Side-chain variants of a minibinder against a bacterial DUF5615 domain-containing protein

A lone histidine, set between two isoleucines on a β-strand, marks the site considered here on a bacterial DUF5615 domain-containing protein. The site also takes in a neighbouring helix and nearby loops. All structures and outcomes described below were predicted by computer, and none was checked by experiment.

Target sequence: MKIRFQADVDLNHIIVKATLRRESLIDFQSAQTANLDSLSDLEVLAVAARLGRVLVSHDRKTMPLNFSEFITQTRSSGVIIIPQNISIRAAVEDIVLIWEASEAEEWINRIHILPL

Starting binder sequence: MKEEEKARKKLAAQLYVQLQYIVQENAYIVKKLIAQGNYGFAEKIREEIEESEAFLKVISKLNYNVDVAQVEKLIELINKLEDSKKEFYRLQQ

Here is the predicted structure of the unmutated complex.
Amino acid sequence: MKIRFQADVDLNHIIVKATLRRESLIDFQSAQTANLDSLSDLEVLAVAARLGRVLVSHDRKTMPLNFSEFITQTRSSGVIIIPQNISIRAAVEDIVLIWEASEAEEWINRIHILPL
Amino acid sequence: MKEEEKARKKLAAQLYVQLQYIVQENAYIVKKLIAQGNYGFAEKIREEIEESEAFLKVISKLNYNVDVAQVEKLIELINKLEDSKKEFYRLQQ
Repeated sequence: MKIRFQADVDLNHIIVKATLRRESLIDFQSAQTANLDSLSDLEVLAVAARLGRVLVSHDRKTMPLNFSEFITQTRSSGVIIIPQNISIRAAVEDIVLIWEASEAEEWINRIHILPL
Repeated sequence: MKEEEKARKKLAAQLYVQLQYIVQENAYIVKKLIAQGNYGFAEKIREEIEESEAFLKVISKLNYNVDVAQVEKLIELINKLEDSKKEFYRLQQ
């Protein structure tokens, strides 16, 4: 099954827009659409898991520990962390490659820090 | 579930995530070694990655409910890949 993505509140909107420009078939939901404002990391993980979406976030500091706690109780559809120090182009290339080359089933309880 | 079992489950999930990270770092190292023509070292690390990925599936199927030996195996796999990462960076200097 194809991956569907969920942008966290902190994700640079340019990454989402550039990803969709590169491949319009990608389903990449905005944080606004999912009503993620003011939610904790655990609550954001729960929303993404309920929707069956891979969460995409810049939060390298707290999300990994919260993810490890979350997966003991609930199956995650996966998490991608985009560090602040990689270019938008590199992030977009990696997201498109993930969508093209992998299936949603491969991302269950998986967390990955870009670049690939 | 007893307090000790809850603590072990939490630790196992943390080690599970840590092993995922060190696997990912070593997958990147394998790509660099292949580009450098160091196929022997690349193959050694690739085998360590496969062993770790297989065990990650076991831990996930157990819903992180592991015994002490399985916690020790997670630590062993992490250390093996950490050692491979250290060896790689030593060779780059």

The 93-residue helical binder initially met the target mainly through its first helix. Binder Lys9, Ala13, Gln14, Tyr16, Val17 and Tyr21 lay against the target helix spanning Pro64 to Thr72, with Val17 and Tyr21 also reaching the strand. Binder Tyr16, Gln20 and Gln24 hydrogen-bonded to the target backbone at Asn109 or Ile111, and Tyr64, in a binder loop, touched target Ile71 and Asn109. Each step altered the best design so far, termed the parent sequence, and was compared with it.

Step 1 combined A13Y and Y16W in the first helix and came out far behind in the prediction. Binder Ala13 had rested on target Ser68, while binder Tyr16 had covered target Ile71 and bonded to the Asn109 backbone. The variant could not be placed reliably. Two enlarged side chains one turn apart may have crowded the interface, although their effects could not be separated.

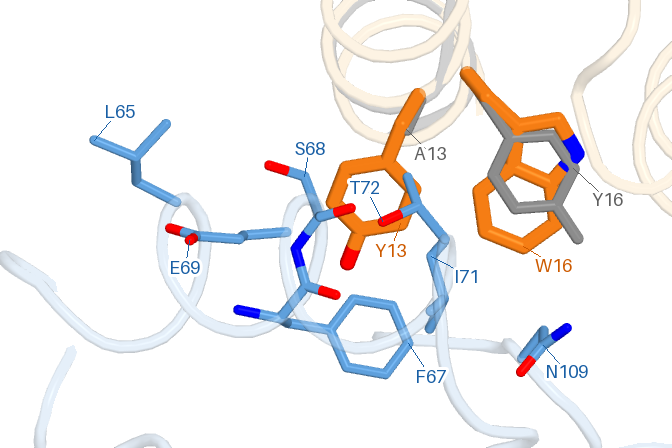
A13Y and Y16W overlaid on the parent pose near target Ser68, Ile71 and Asn109, with old side chains in gray, new ones in orange and target residues in blue. Dashes in these pictures mark polar contacts in a single prediction; the description keeps to bonds found in a majority of the models.

In step 2, Q14Y with V17N also finished well behind. Binder Gln14 had contacted target Leu65, and binder Val17 had sat against target Phe67, Ser68 and Ile111. No dependable binding arrangement emerged. A polar amide would be costly to bury in that largely nonpolar patch, but the tyrosine may have contributed too.

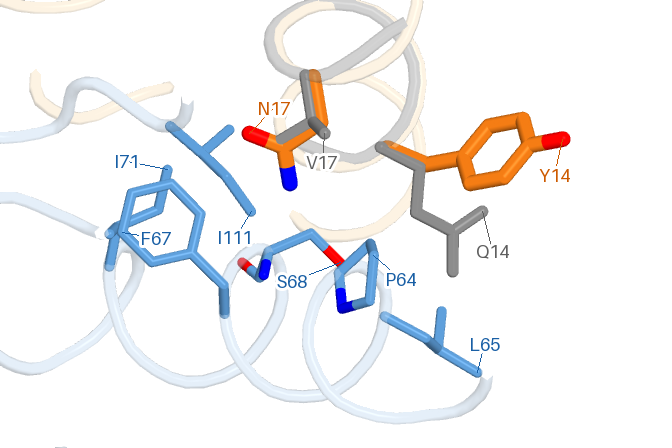
V17N and Q14Y overlaid on the parent pose near target Leu65, Phe67, Ser68 and Ile111.

Step 3, Y21M with K86D, came out ahead and became the parent sequence. Binder Tyr21 had touched target Pro64, Ile111 and Ile113, and methionine kept Pro64 and Ile113. Binder Gln24 gained a hydrogen bond to target His112, while binder Val17 lost target Ile111. Position 86, in the binder's third helix, had no lasting target contact in either form. A flexible methionine may fit between helix and strand better than a rigid ring, although it was not tested alone.

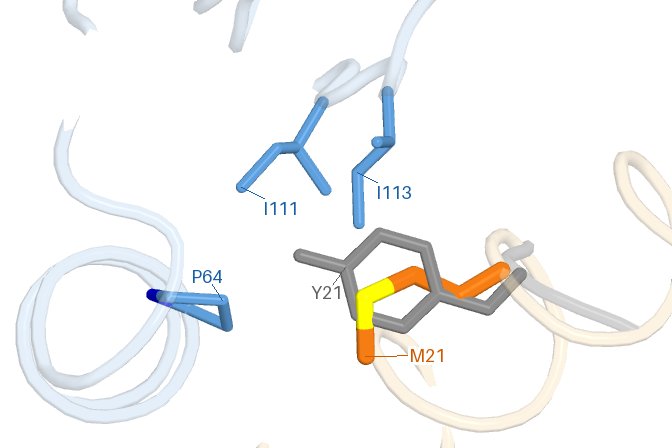
Y21M beside target Pro64, Ile111 and Ile113.

The loop change N63W, in step 4, fell behind. Binder Asn63 had only grazed target Ile71, whereas tryptophan lay against it and bonded to its backbone. Binder Ala13 and Tyr16 also gained contacts, but binder Lys9 lost target Thr72 and binder Gln14 lost target Leu65. The large ring apparently made its contacts at the expense of existing ones.

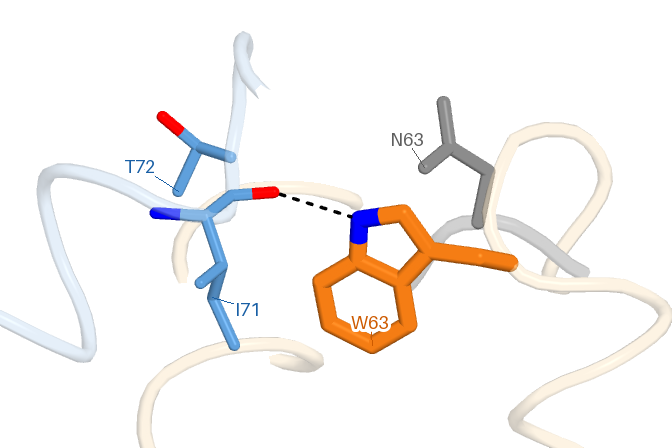
N63W beside target Ile71 and Thr72.

Step 5 paired V17K with Y64I and trailed by a wide margin. Binder Val17 had contacted target Phe67 and Ser68, and binder Tyr64 had leaned on target Ile71 while bonding to Asn109. The variant's position on the target was uncertain. Either a charge facing the phenylalanine or the loss of the tyrosine's ring and hydroxyl could have been responsible.

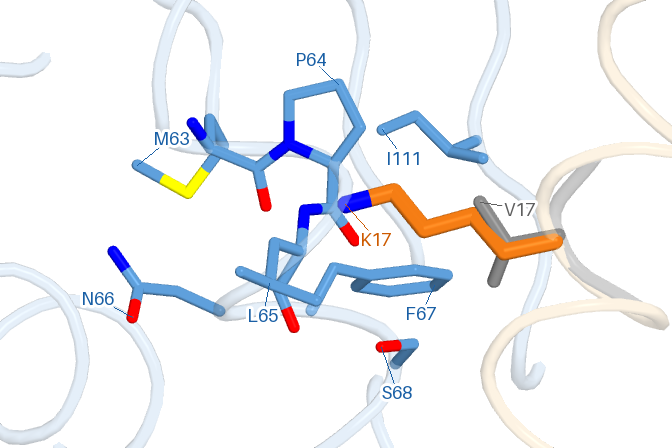
V17K overlaid on the parent pose near target Pro64, Phe67, Ser68 and Ile111.

A13S alone, in step 6, came out behind. In this parent, binder Ala13 lightly brushed target Ser68, Ile71 and Thr72. Serine settled against Ser68 and bonded to its backbone, so the contacts did not explain the setback. Possibly the new bond failed to repay the cost of stripping water from the hydroxyl.

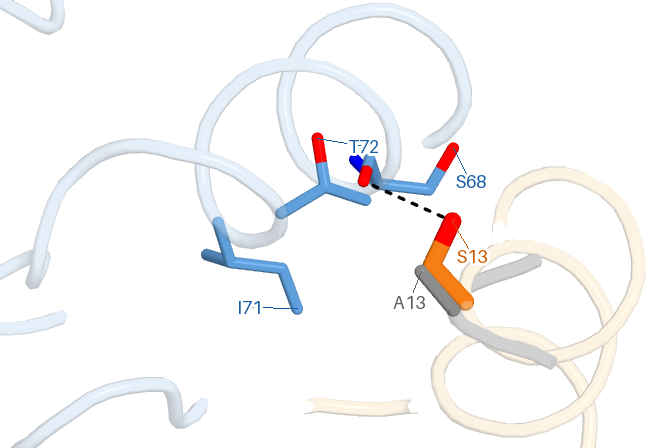
A13S beside target Ser68, Ile71 and Thr72.

Step 7 introduced Q14I and Q20D, which put the design far behind. Binder position 14 kept its contact with target Leu65. Binder position 20 exchanged hydrogen bonds to the backbone of target Asn109 and Ile111 for a salt bridge with Arg110. That exchange seemed the likelier cause, since aspartate is shorter than glutamine and lacks its hydrogen-bond-donating amide.

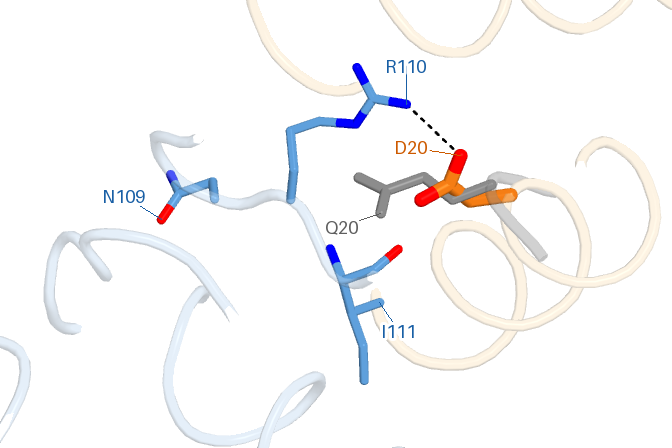
Q20D beside target Asn109, Arg110 and Ile111.

In step 8, L56I and S60F in the second helix moved the design ahead, and both were carried forward. Neither position had engaged the target consistently. Binder Phe60 now lay on target Ile108 and Asn109, while binder Ile56 just reached target Arg110. That arginine also gained a salt bridge with binder Glu53 and contact with binder Gln20, although binder Gln24 lost its bond to target His112. Recruiting a second helix probably helped, with the aromatic ring the more plausible contributor.

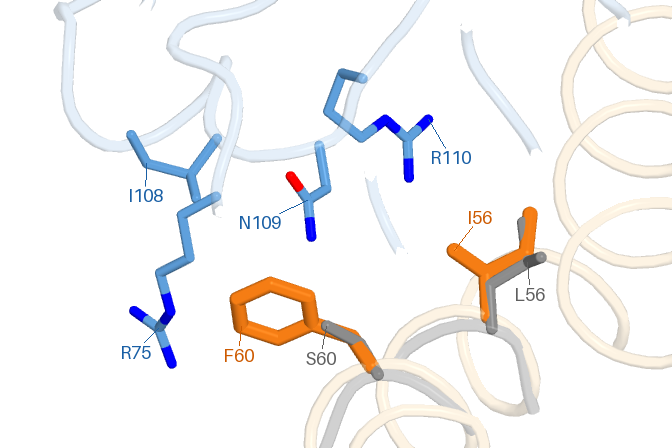
S60F and L56I beside target Ile108, Asn109 and Arg110.

Q24S, in step 9, came out ahead in the prediction and joined the parent sequence. Binder Gln24 had touched target His112 and bonded to the backbone of Ile111 and Ile113. Serine kept the Ile113 bond, added one to His112 and fitted against both residues. Binder Val17 and Gln20 gained packing against target Ile111, and Gln20 bonded to target Arg110. The smaller side chain may have let the helix sit closer to the strand.

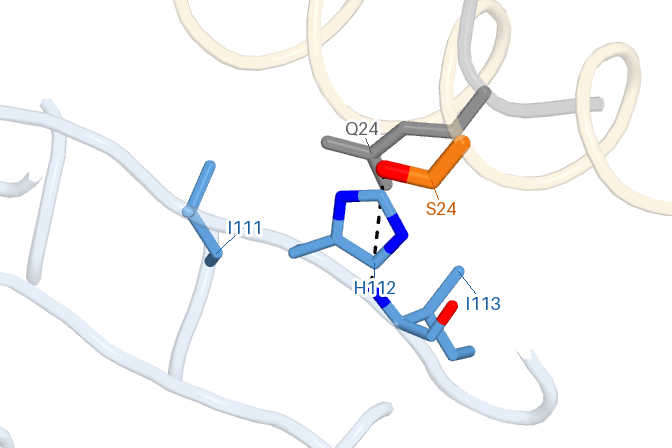
Q24S beside target Ile111, His112 and Ile113.

Step 10, V17N with S24M, ended far behind. Binder Val17 had by then nestled among target Pro64, Phe67, Ser68 and Ile111, and binder Ser24 had bonded to target His112 and Ile113. No trustworthy complex was obtained. The pair made a nonpolar contact polar and replaced a small hydroxyl side chain with a long nonpolar one, and either could have been damaging.

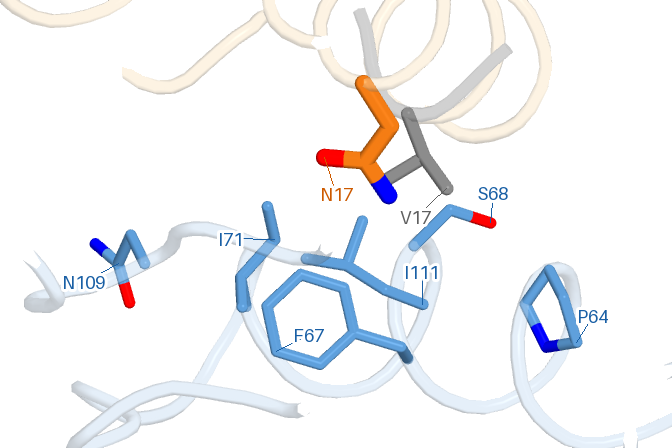
V17N beside target Pro64, Phe67, Ser68 and Ile111.

With E53Q, step 11 came out roughly level, and the parent sequence was retained. Binder Glu53 had formed a salt bridge with target Arg110, whereas glutamine made no persistent contact, and the bond from binder Gln20 to that arginine also disappeared. These interactions appeared to add little, as is common for polar pairs that compete with water.

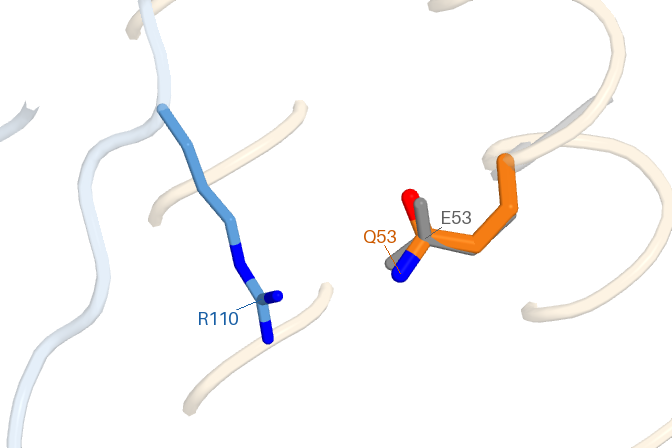
E53Q beside target Arg110.

Step 12 combined A13Q and Y28L and dropped well behind. Binder Ala13 had rested on target Ser68, and binder Tyr28, farther along the first helix, had covered target Pro115 and Leu116. The prediction gave no reliable placement. Crowding at position 13 and loss of the broad ring at position 28 were both plausible causes.

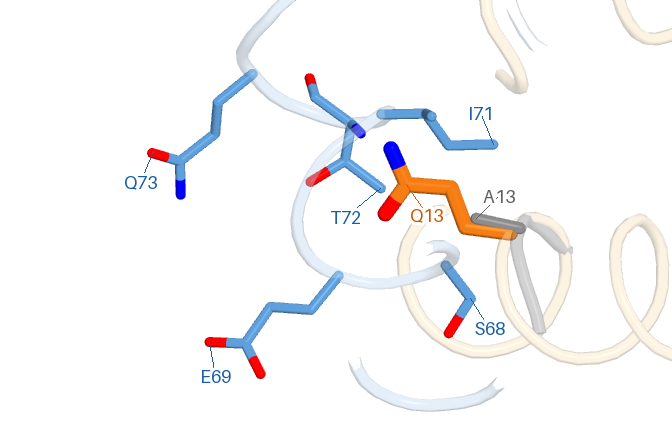
A13Q overlaid on the parent pose near target Ser68, Ile71 and Thr72.

The single change S24L, in step 13, left the design far behind. Leucine still touched target His112 but lost both of serine's hydrogen bonds. Binder Val17, Glu25 and Tyr28 also lost contact with target Ile111, Arg60 and Pro115, respectively. Losses spread over several turns suggested that the bulkier side chain propped the helix away from the target.

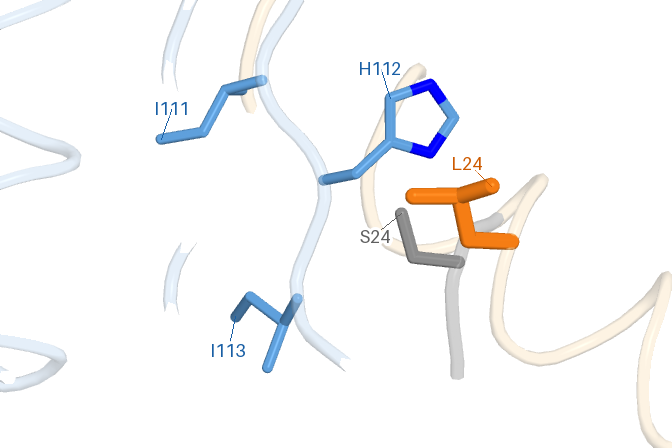
S24L beside target Ile111, His112 and Ile113.

K9Q, in step 14, ran about even with the parent sequence and was not kept. Binder Lys9 had lain against target Thr72 and bonded to its backbone, and glutamine preserved only the packing. Neither the charge nor the bond seemed important at this edge of the interface.

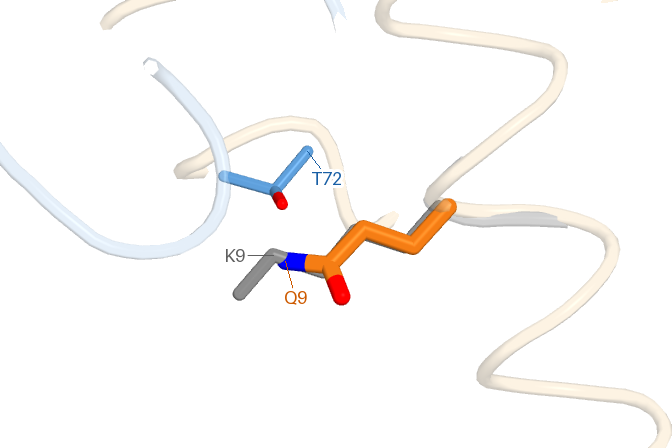
K9Q beside target Thr72.

Step 15 paired A13Q with Y16V and came out far behind. Binder position 13 traded its contact with target Ser68 for one with Thr72 and a bond to the Ile71 backbone. Binder Val16 kept neither of tyrosine's contacts with target Ile71 and Asn109. Binder Phe60 gained target Arg110, but binder Lys9, Val17 and Gln20 each lost an interaction. Valine was probably too short, and glutamine may have displaced its neighbours.

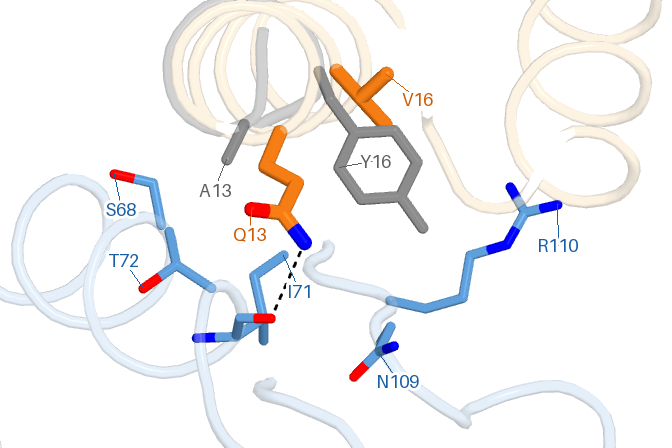
A13Q and Y16V beside target Ser68, Ile71, Thr72 and Asn109.

In step 16, Q20W with K31F fell a long way behind. Binder Gln20 had bonded to target Asn109, Arg110 and Ile111, and binder Lys31 to the backbone of target Leu116. Neither aromatic replacement held a stable contact. The binder shifted, separating its Met21 from target Pro64 and its Glu53 from target Arg110. As in step 7, the result was consistent with a need for the amide at position 20, without isolating it.

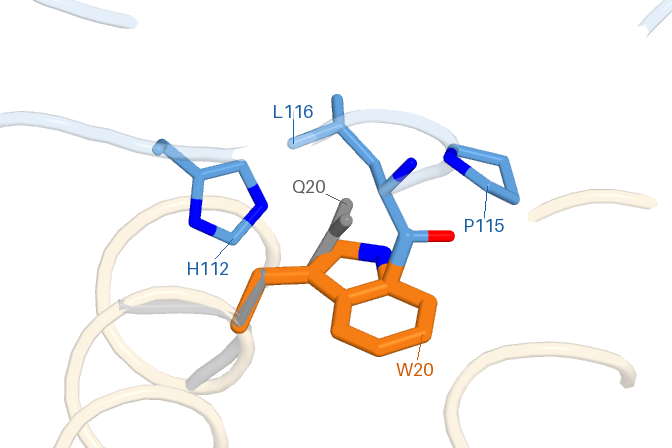
Q20W near target His112, Pro115 and Leu116, with the parent binder overlaid on the new pose.

Step 17 made V17S alone and came out far behind in the prediction. Binder Val17 had filled the space among target Pro64, Phe67, Ser68 and Ile111, and with serine no convincing complex formed. This change isolated position 17, suggesting that nonpolar bulk was needed there, in agreement with the paired asparagine and lysine variants.

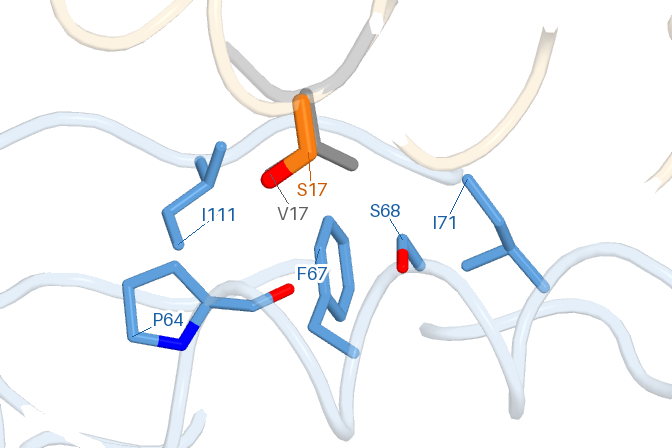
V17S overlaid on the parent pose near target Pro64, Phe67, Ser68 and Ile111.

S24D, in step 18, finished behind the parent sequence. Aspartate kept the hydrogen bond to target His112 and added a salt bridge with Arg110, but gave up serine's contacts with Ile113. Binder Val17 and Met21 lost target Ile111, and binder Tyr28 lost target Leu116. The charge pair apparently did not compensate for looser packing.

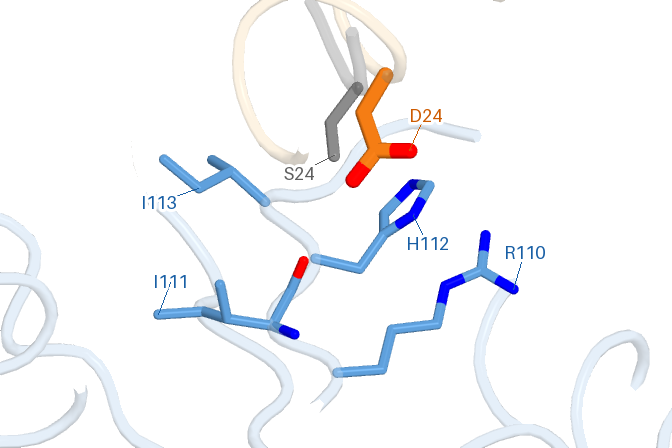
S24D beside target Arg110, Ile111, His112 and Ile113.

Step 19, S24N, likewise came out behind. Asparagine bonded to target His112 and the Ile111 backbone but lacked serine's contacts with Ile113, and binder Tyr28 again lost target Leu116. Because hydrogen bonding persisted, side-chain size and the choice of backbone partner probably mattered as well as polarity.

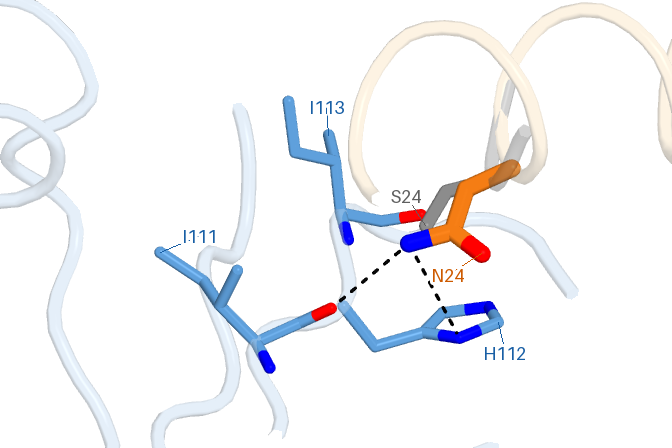
S24N beside target Ile111, His112 and Ile113.

The best design overall was that of step 9, which carried Y21M, Q24S, L56I, S60F and K86D. It came out far ahead of the starting design, and its interface was predicted with confidence.

Final binder sequence: MKEEEKARKKLAAQLYVQLQMIVSENAYIVKKLIAQGNYGFAEKIREEIEESEAFIKVIFKLNYNVDVAQVEKLIELINKLEDSKDEFYRLQQ

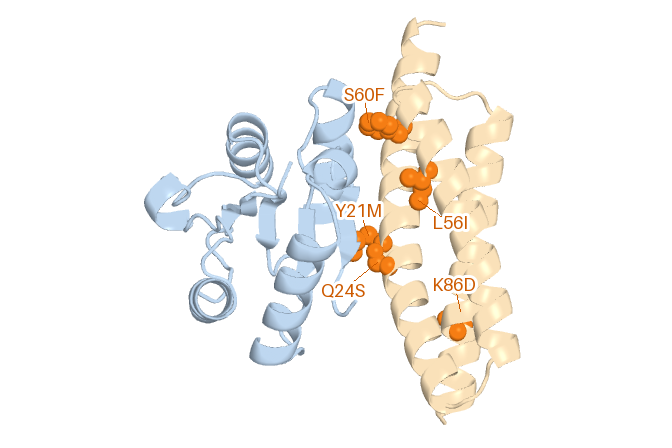
The whole final complex, with the target in pale blue, the binder in pale orange and side chains that differ from the start as orange spheres.

Taken together, the predictions favored a binder helix lying close against both the helix and the strand of the target. Its nonpolar centre consisted of binder Val17, facing target Phe67 and Ile111, and binder Met21, facing target Pro64 and Ile113. Along the strand, they favored a glutamine at binder position 20 to reach the target backbone, and a small, polar serine at position 24 to bond with target His112 and Ile113. Alanine was preferred at binder position 13. Aromatic binder residues Tyr16, Tyr28, Phe60 and Tyr64 covered the surrounding surface, although the evidence for these, as for Gln20 and Met21, came only from paired changes.

Binder positions 9 and 53 tolerated glutamine. The predictions disfavored polar side chains at position 17, every larger residue tried at positions 13 and 24, and variants that gave up the backbone bonds of Tyr16 or Gln20. An added hydrogen bond or salt bridge was not expected to strengthen binding when it came at the cost of close packing along the first helix.